A nanobody loop against a PqqD family protein

The target, a PqqD family protein from a Lentisphaerota bacterium: MDIHYQRQVGVAARDVAGSCLLIPAGASARSVFTLNPTANHLWELLAEPQSADMLAQSLAESYRIGIDRARRDVAIFLSEMQARGLIKATPENGVASGAQKG

The starting nanobody: QVKLQESGGGLVQPGESLTLSCAVSVRTLDNPGDGWYRQAPGKQREMVASITTDGTADYLDSVKGRFTVSRDNTKNTVKLQMNSLKPEDTAIYYCNAEMSGRFLSISYWGQGTQVTVSS

Co-folded model of the target and the binder:
């Protein structure tokens, strides 16, 4: 079963003073997220559906790191982003899932 | 999910005191510090007080000596003791917590509590 991830609907992105800020949709903006450079790279890829392996391959190539480290970094990144509702998982049948894997 | 809830605002006379409290639901990331901000109508939000995890506090010059920020790590609360209140302290007061993960830095804000000092 191949899970793809993509940006959550309604998350605004801003480039402020060289930082990438994400502002999720809601009645009021009560949290503001700042992405580090690695997270911003992965966020840009998530404009299109991506599997964890696709993200890890891109990260390993762009940052010249080993694939096993890239897989671990991507897993942590996806976990942090899902926990904050900034991305969604899309199972093989295209149905978005709000559930997070522990 | 981290949630901030302010309480303790109200209407007071000049020279009176108020204590604001902010309940922080959970701290699951590295937390460099918490703060209190205020915003008067038509003005930009400004920092009033900040406090680090080790207890180092910093204050807006106009409130030094009158306001005291403190943390209770056991109860996950941040308090702002406001003494000798003046009409110019009238504003909505917001609690803020900064938290950092490996890939994200997160700024959380409360809904705000109104403080009104009548003239």
């Amino acid at each position: 079963m191949d899970i793809h991830y993509q940006r959550q609907v309604g998350v605004a992105a801003r480039d402020v003073a060289g930082s990438c800020l994400l502002i999720p949709a809601g009645a009021s903006a009560r949290s503001v997220f700042t992405l580090n450079p690695t997270a911003n790279h992965l966020w840009e890829l998530l404009a299109e559906p991506q599997s964890a392996d696709m993200l890890a391959q891109s990260l390993a190539e762009s940052y010249r790191i080993g694939i096993d480290r890239a897989r671990r970094d991507v897993a942590i990144f996806l976990s942090e982003m899902q926990a904050r509702g900034l991305i969604k998982a899309t199972p093989e049948n295209g149905v978005a899932s709000g559930a997070q894997k522990g | 999910q981290v949630k901030l809830q302010e309480s303790g605002g109200g209407l007071v006379q000049p020279g009176e005191s108020l204590t604001l409290s902010c309940a922080v639901s959970v701290r699951t990331l590295d937390n460099p510090g918490d703060g209190w901000y205020r915003q008067a109508p038509g003005k930009q939000r400004e920092m009033v007080a900040s406090i680090t995890t080790d207890g180092t506090a910093d204050y807006l010059d106009s409130v030094k000596g009158r306001f005291t920020v403190s943390r209770d790590n056991t109860k996950n609360t941040v308090k702002l003791q406001m003494n000798s209140l003046k009409p110019e302290d009238t504003a909505i007061y917001y609690c803020n917590a900064e938290m950092s993960g490996r890939f994200l830095s997160i700024s959380y804000w409360g809904q705000g509590t109104q403080v009104t000092v009548s003239s």

The site combined a strand of the target, S31 to L35, with helical surfaces that included T38, A39 and residues from D73 to R84. The nanobody's CDR3 loop ran alongside the strand, its F103, S105 and S107 forming backbone hydrogen bonds with the target's N36, T34 and V32. Framework residues W109 and Q111 met the target's R30. Numbering is sequential along each chain and follows no antibody scheme.

Every structure and binding outcome described here was computed, not measured. Each candidate carried mutations in the nanobody and was compared with the parent sequence, the best design up to that point.

For S105L+I106T, the calculation gave weaker binding to the target, and the starting sequence remained the parent. Position 105 kept its backbone bond to the target's T34. I106 had rested against the target's F33 and R84, whereas the smaller, more polar threonine reached only F33. Lost packing was a plausible cause, although the leucine could have contributed.

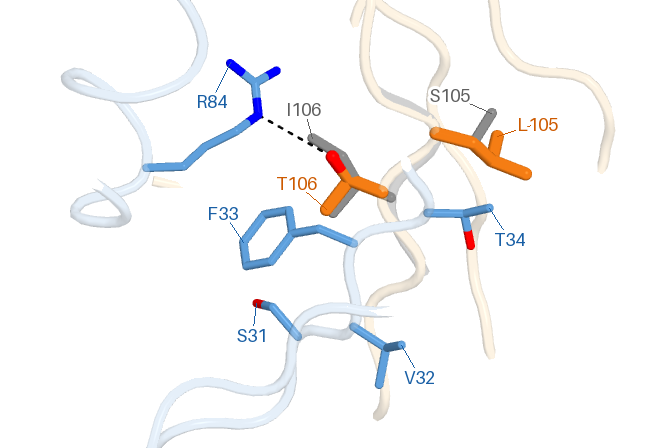
I106T and S105L near the target's F33, T34 and R84, with old side chains gray, new ones orange and target residues blue. The close-ups each come from a single predicted structure, whose polar contacts are dashed; some don't hold up in repeat predictions, and the text doesn't count them.

F103Y+L104H rendered the nanobody far less sticky in the prediction, which found no reliable pose for it. In the parent, F103 lay among the target's T38, A39, D73, I76, F77 and E80, and L104 touched its F33 and L35. Both mutations brought polar groups into these packed surroundings, and this candidate could not separate their effects.

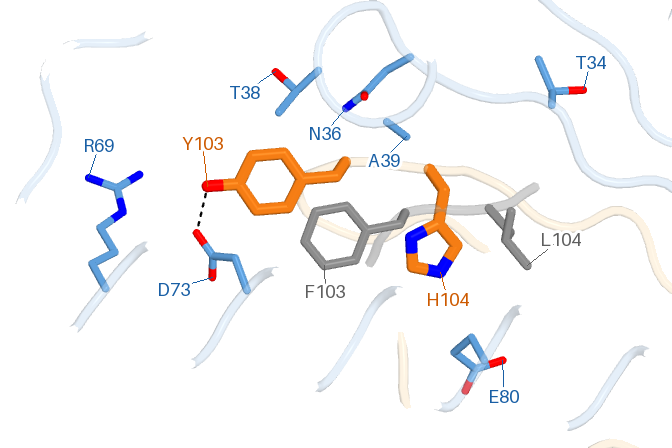
F103Y and L104H with the target's N36, T38, A39, D73 and E80.

With G101L+S105D, the modelled hold on the target was firmer, and the candidate became the parent sequence. Glycine, which has no side chain, had only grazed the target's E80; leucine packed against it. D105 kept the backbone bond to the target's T34. The added surface at 101 offered the simplest explanation, though neither mutation was tested alone.

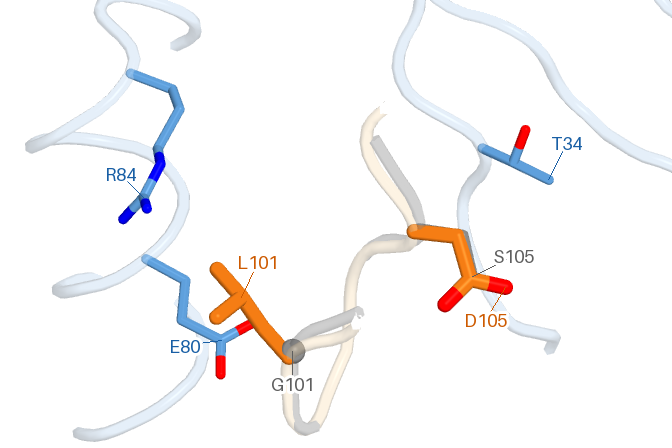
S105D and G101L with the target's T34, E80 and R84.

M99Q+L101H+D105L+Y108Q amounted to a downgrade in predicted binding. H101 traded packing on the target's E80 for a hydrogen bond to its R84, and Q108 added one to its S31. Q99 made no steady contact, and L105 kept its backbone bond. Meanwhile the unchanged R102 and F103 lost their backbone bonds to E80, and F103 its packing there. The new polar contacts apparently did not repay the loosening around E80.

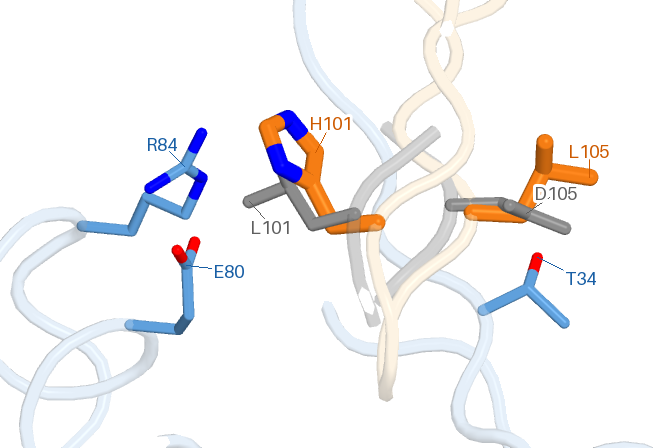
D105L and L101H with the target's T34, E80 and R84.

By the model's reckoning, L101F+L104I+S107N+Y108F was a much weaker binder than the parent, with no dependable placement on the target. L101 had packed on the target's E80, and L104, in this parent, on E80 and M81. A bulky ring at 101 or branching next to the backbone at 104 might have spoiled that fit. The changes at 107 and 108, beside the target's V32 and S31, could not be excluded.

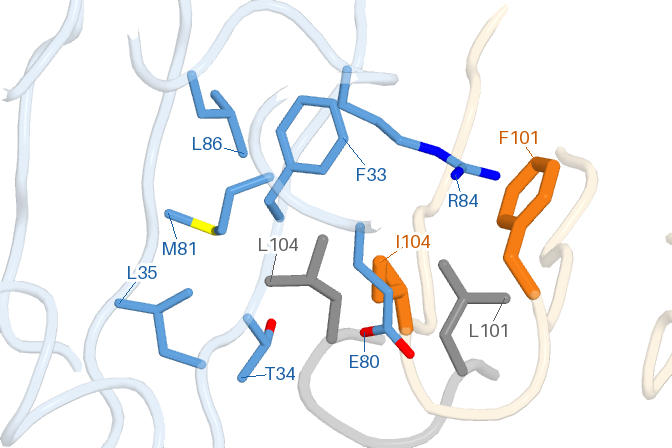
L104I and L101F laid onto the parent's pose, with the target's L35, E80, M81 and R84.

Computed for R102P+F103A+D105T+I106V was far weaker binding, without a settled pose. R102 had formed a salt bridge with the target's D73, packed on its I76 and bonded through the backbone to its N36 and E80. Proline has neither the charge nor a backbone NH. Alanine removed the neighbouring ring and valine shortened the side chain at 106, so several supports probably went at once.

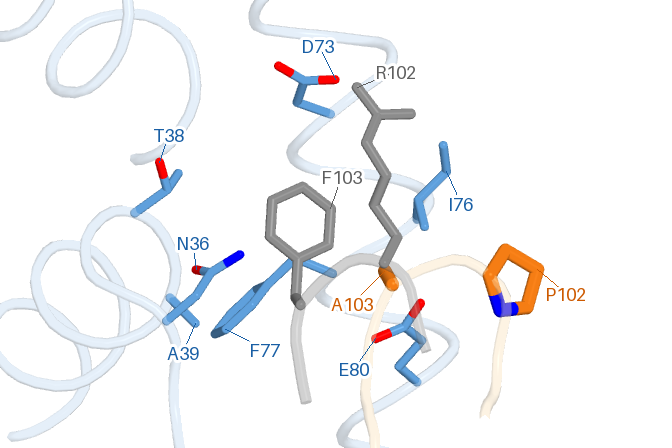
F103A and R102P laid onto the parent's pose, with the target's N36, D73, I76, F77 and E80.

R102S+F103I+D105G+I106V made the nanobody much less sticky in the model, and its position was again uncertain. Serine could not replace the salt bridge to the target's D73, and isoleucine, although hydrophobic, lacked the flat face of phenylalanine. Glycine may also have slackened the segment paired with the target's T34. No single mutation could be blamed.

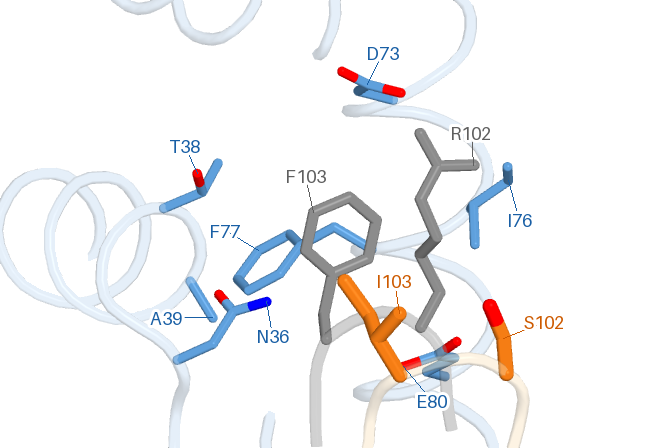
F103I and R102S laid onto the parent's pose, with the target's T38, A39, D73, I76 and F77.

For R102H+L104W, the predicted hold was far looser than the parent's, and no convincing complex emerged even with F103 intact. Histidine is shorter than arginine and mostly uncharged, making it a poor partner for the target's D73. Tryptophan may have been too large for the place leucine had occupied against the target's E80 and M81.

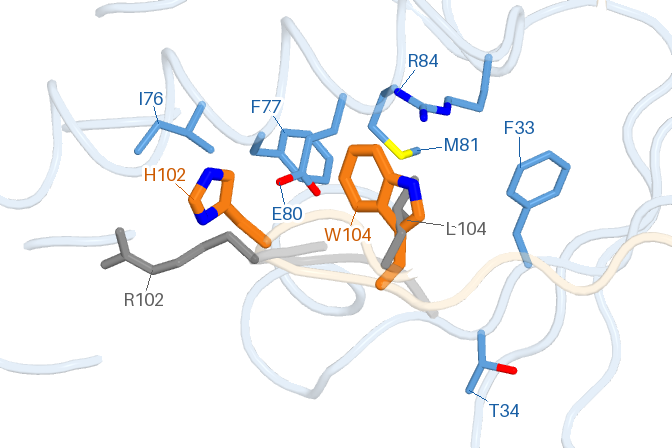
L104W and R102H laid onto the parent's pose, with the target's F33, I76, E80 and M81.

F103A+S107D was a severe downgrade in computed binding and left the pose undetermined. Alanine could in principle keep the backbone bond to the target's N36, but a methyl group could hardly cover the surface from its T38 to F77. The aspartate added a charge where S107 had paired with the target's V32, with an effect that could not be read separately.

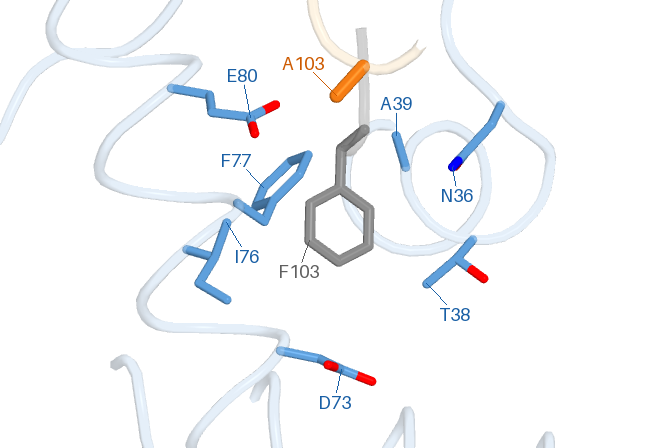
F103A laid onto the parent's pose, with the target's T38, A39, I76 and F77.

The model rated L101P+S107D a far weaker binder than the parent and could not place it with confidence. Proline removed the leucine that had leaned on the target's E80, and it restricted the backbone just ahead of R102 and F103. Distortion of the loop was a reasonable inference, but the aspartate was again present.

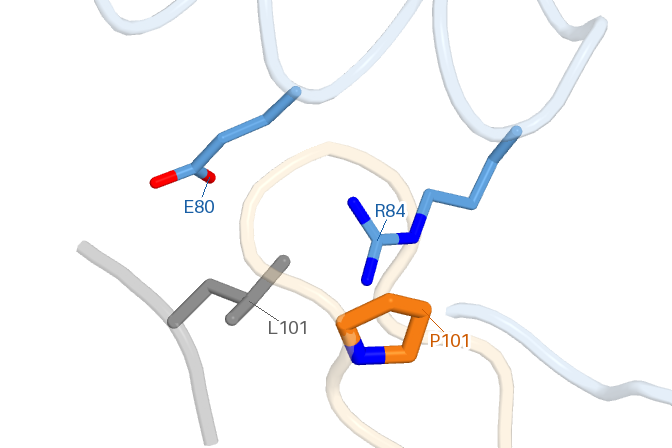
L101P laid onto the parent's pose, with the target's E80 and R84.

For M99Q alone, the computation gave tighter binding, and the mutation was carried into the parent sequence. Methionine and glutamine both merely brushed the target's R84, so the contacts did not explain the gain. The result did suggest that the earlier candidate containing M99Q had been held back by its other mutations.

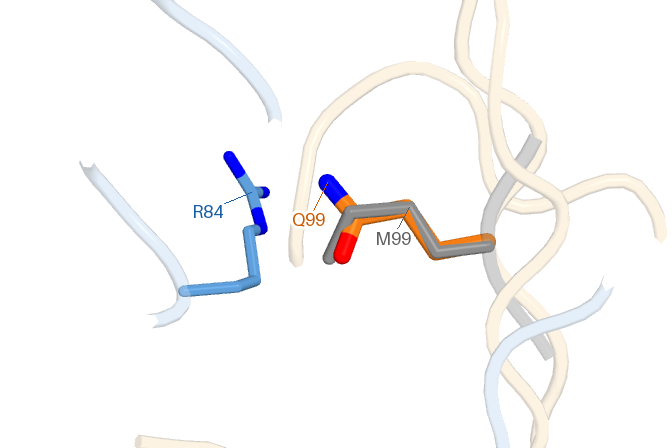
M99Q with the target's R84.

F103A+S107D, applied to this new parent, left the nanobody far less sticky in the prediction, once more without a trustworthy pose. The parent had packed F103 against the target's helices and bonded S107 to its V32, as before. Whatever Q99 contributed did not offset this pair.

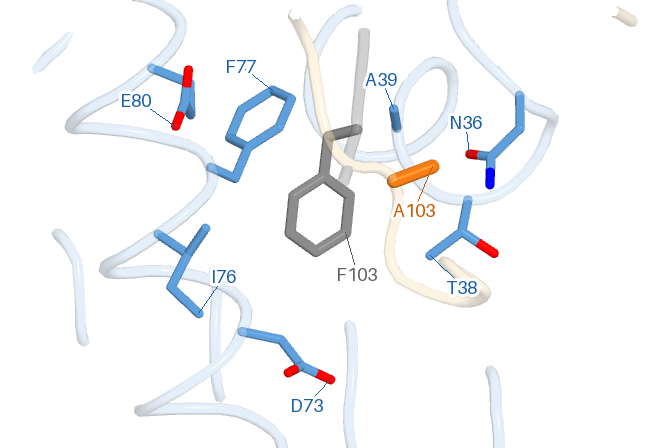
F103A with the target's N36, T38, A39, I76 and F77.

With F103A alone, the modelled hold was far looser than the parent's, and no credible pose remained. This isolated the ring: removing the side chain that had spanned the target's T38, A39, I76 and F77 was sufficient to undo the predicted complex. That loss could also account for the earlier candidates containing F103A.

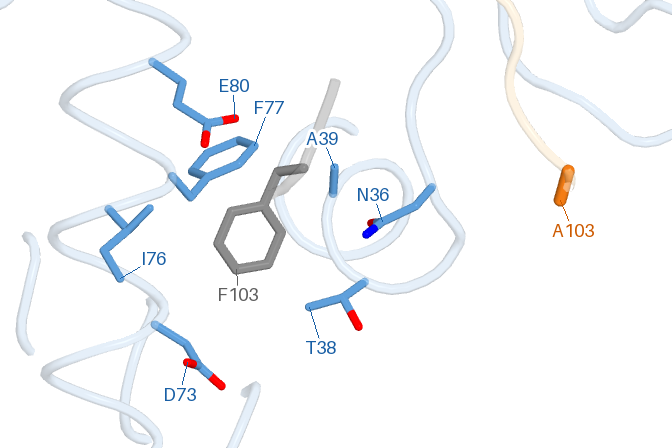
F103A laid onto the parent's pose, with the target's T38, A39, D73, I76, F77 and E80.

D54Y+E98Q+D105T+S107D was an upgrade in predicted binding, and the new parent sequence inherited all four mutations. Position 54, in CDR2, and position 98 had no steady target contact before or after. T105 and D107 preserved the backbone bonds to the target's T34 and V32. Threonine favors extended strands and may have steadied this pairing, but the contacts did not reveal the source of the gain. D107 was tolerated here, which pointed toward proline as the trouble in L101P+S107D.

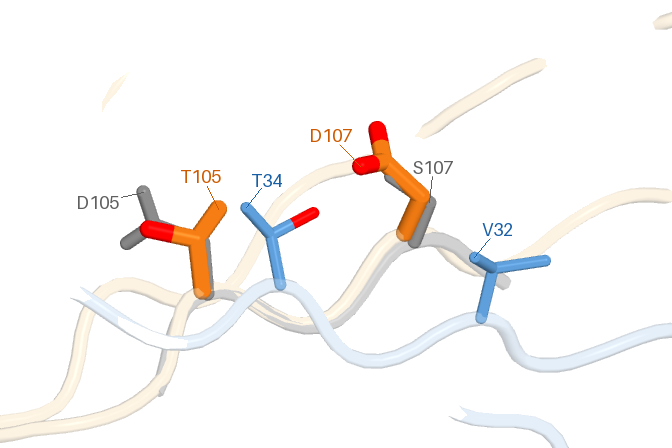
S107D and D105T with the target's V32 and T34.

By the model's estimate, F103Y was about as good a binder as the parent, which was retained. Tyrosine reproduced the packing and backbone bonds of phenylalanine, and the neighbouring L104 gained contact with the target's L86. The site evidently had room for a hydroxyl on the ring. This made histidine the likelier liability in F103Y+L104H, although that candidate had a different parent.

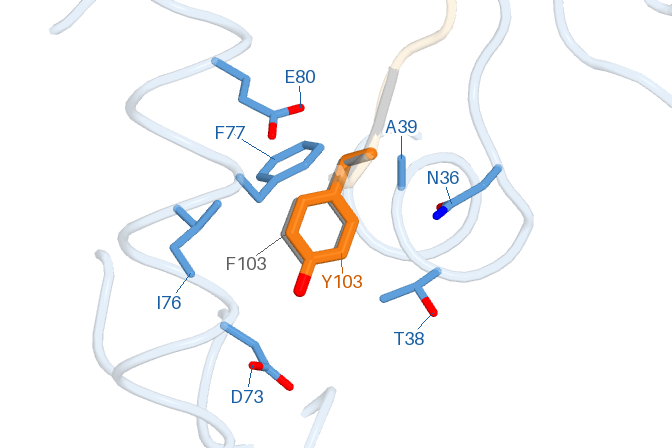
F103Y with the target's T38, A39, D73, I76, F77 and E80.

For Y108F, computed binding was essentially unaltered, and the mutation was not kept. In this parent, tyrosine only skimmed the target's R30 and S31, while phenylalanine packed on S31. Neither the hydroxyl nor that modest extra contact appeared to matter much.

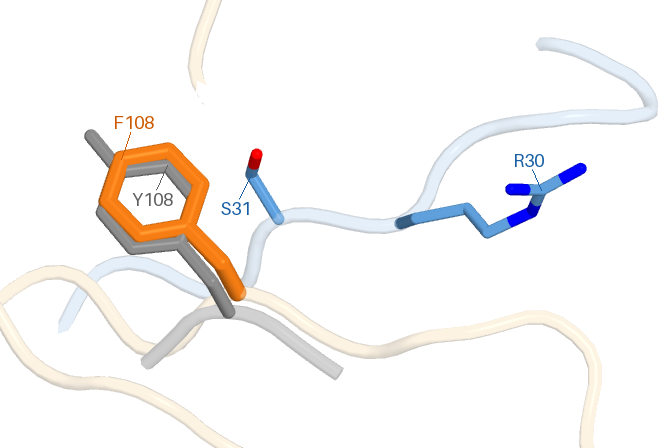
Y108F with the target's R30 and S31.

I106L rendered the nanobody far less sticky in the prediction, and the parent stood. Leucine touched the target's F33 and R84 just as isoleucine had, so the contacts did not account for so large a loss. The two are isomers, but isoleucine branches next to the backbone and favors a strand conformation. That shape may have mattered, although threonine, which branches similarly, had been part of a weaker candidate that lost the R84 contact.

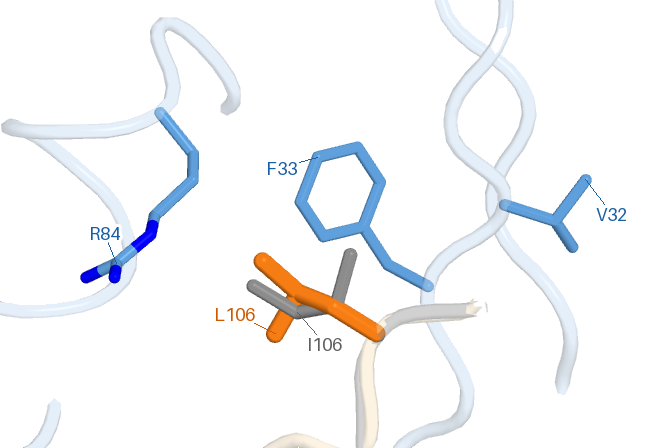
I106L with the target's V32, F33 and R84.

The best design overall was the one formed by D54Y+E98Q+D105T+S107D. Relative to the start it carried D54Y+E98Q+M99Q+G101L+S105T+S107D, and it was predicted to bind far better, with a confidently modelled interface.

Its sequence: QVKLQESGGGLVQPGESLTLSCAVSVRTLDNPGDGWYRQAPGKQREMVASITTYGTADYLDSVKGRFTVSRDNTKNTVKLQMNSLKPEDTAIYYCNAQQSLRFLTIDYWGQGTQVTVSS

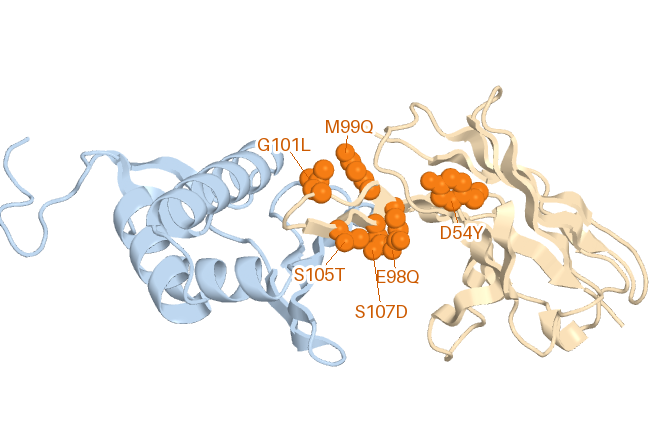
The whole final complex, with the target pale blue, the nanobody pale orange and side chains that differ from the start as orange spheres.

The predictions favored a CDR3 that paired its backbone with the target's strand while laying side chains against the helices. The clearest requirements came from single mutations. Nanobody position 103 needed an aromatic ring, phenylalanine or tyrosine, against the target's T38, A39, I76 and F77. Position 106 preferred isoleucine against the target's F33 and R84, where even leucine was costly. Glutamine was favored over methionine at 99, for no visible reason.

Evidence from combined mutations supported leucine at 101 on the target's E80, and leucine at 104 against its L35, E80 and M81. It also supported arginine at 102, which paired with the target's D73 despite lying near the like charge of its R69. Positions 105 and 107 bonded through the backbone and accepted small polar side chains, with threonine and aspartate in the best design. Position 108 took either tyrosine or phenylalanine, and the framework's W109 and Q111 remained against the target's R30.

The predictions argued most firmly against alanine at 103 and leucine at 106. With less certainty, they disfavored proline at 101 or 102, loss of the arginine, replacement of L104, and new hydrogen bonds gained at the expense of the contacts around the target's E80.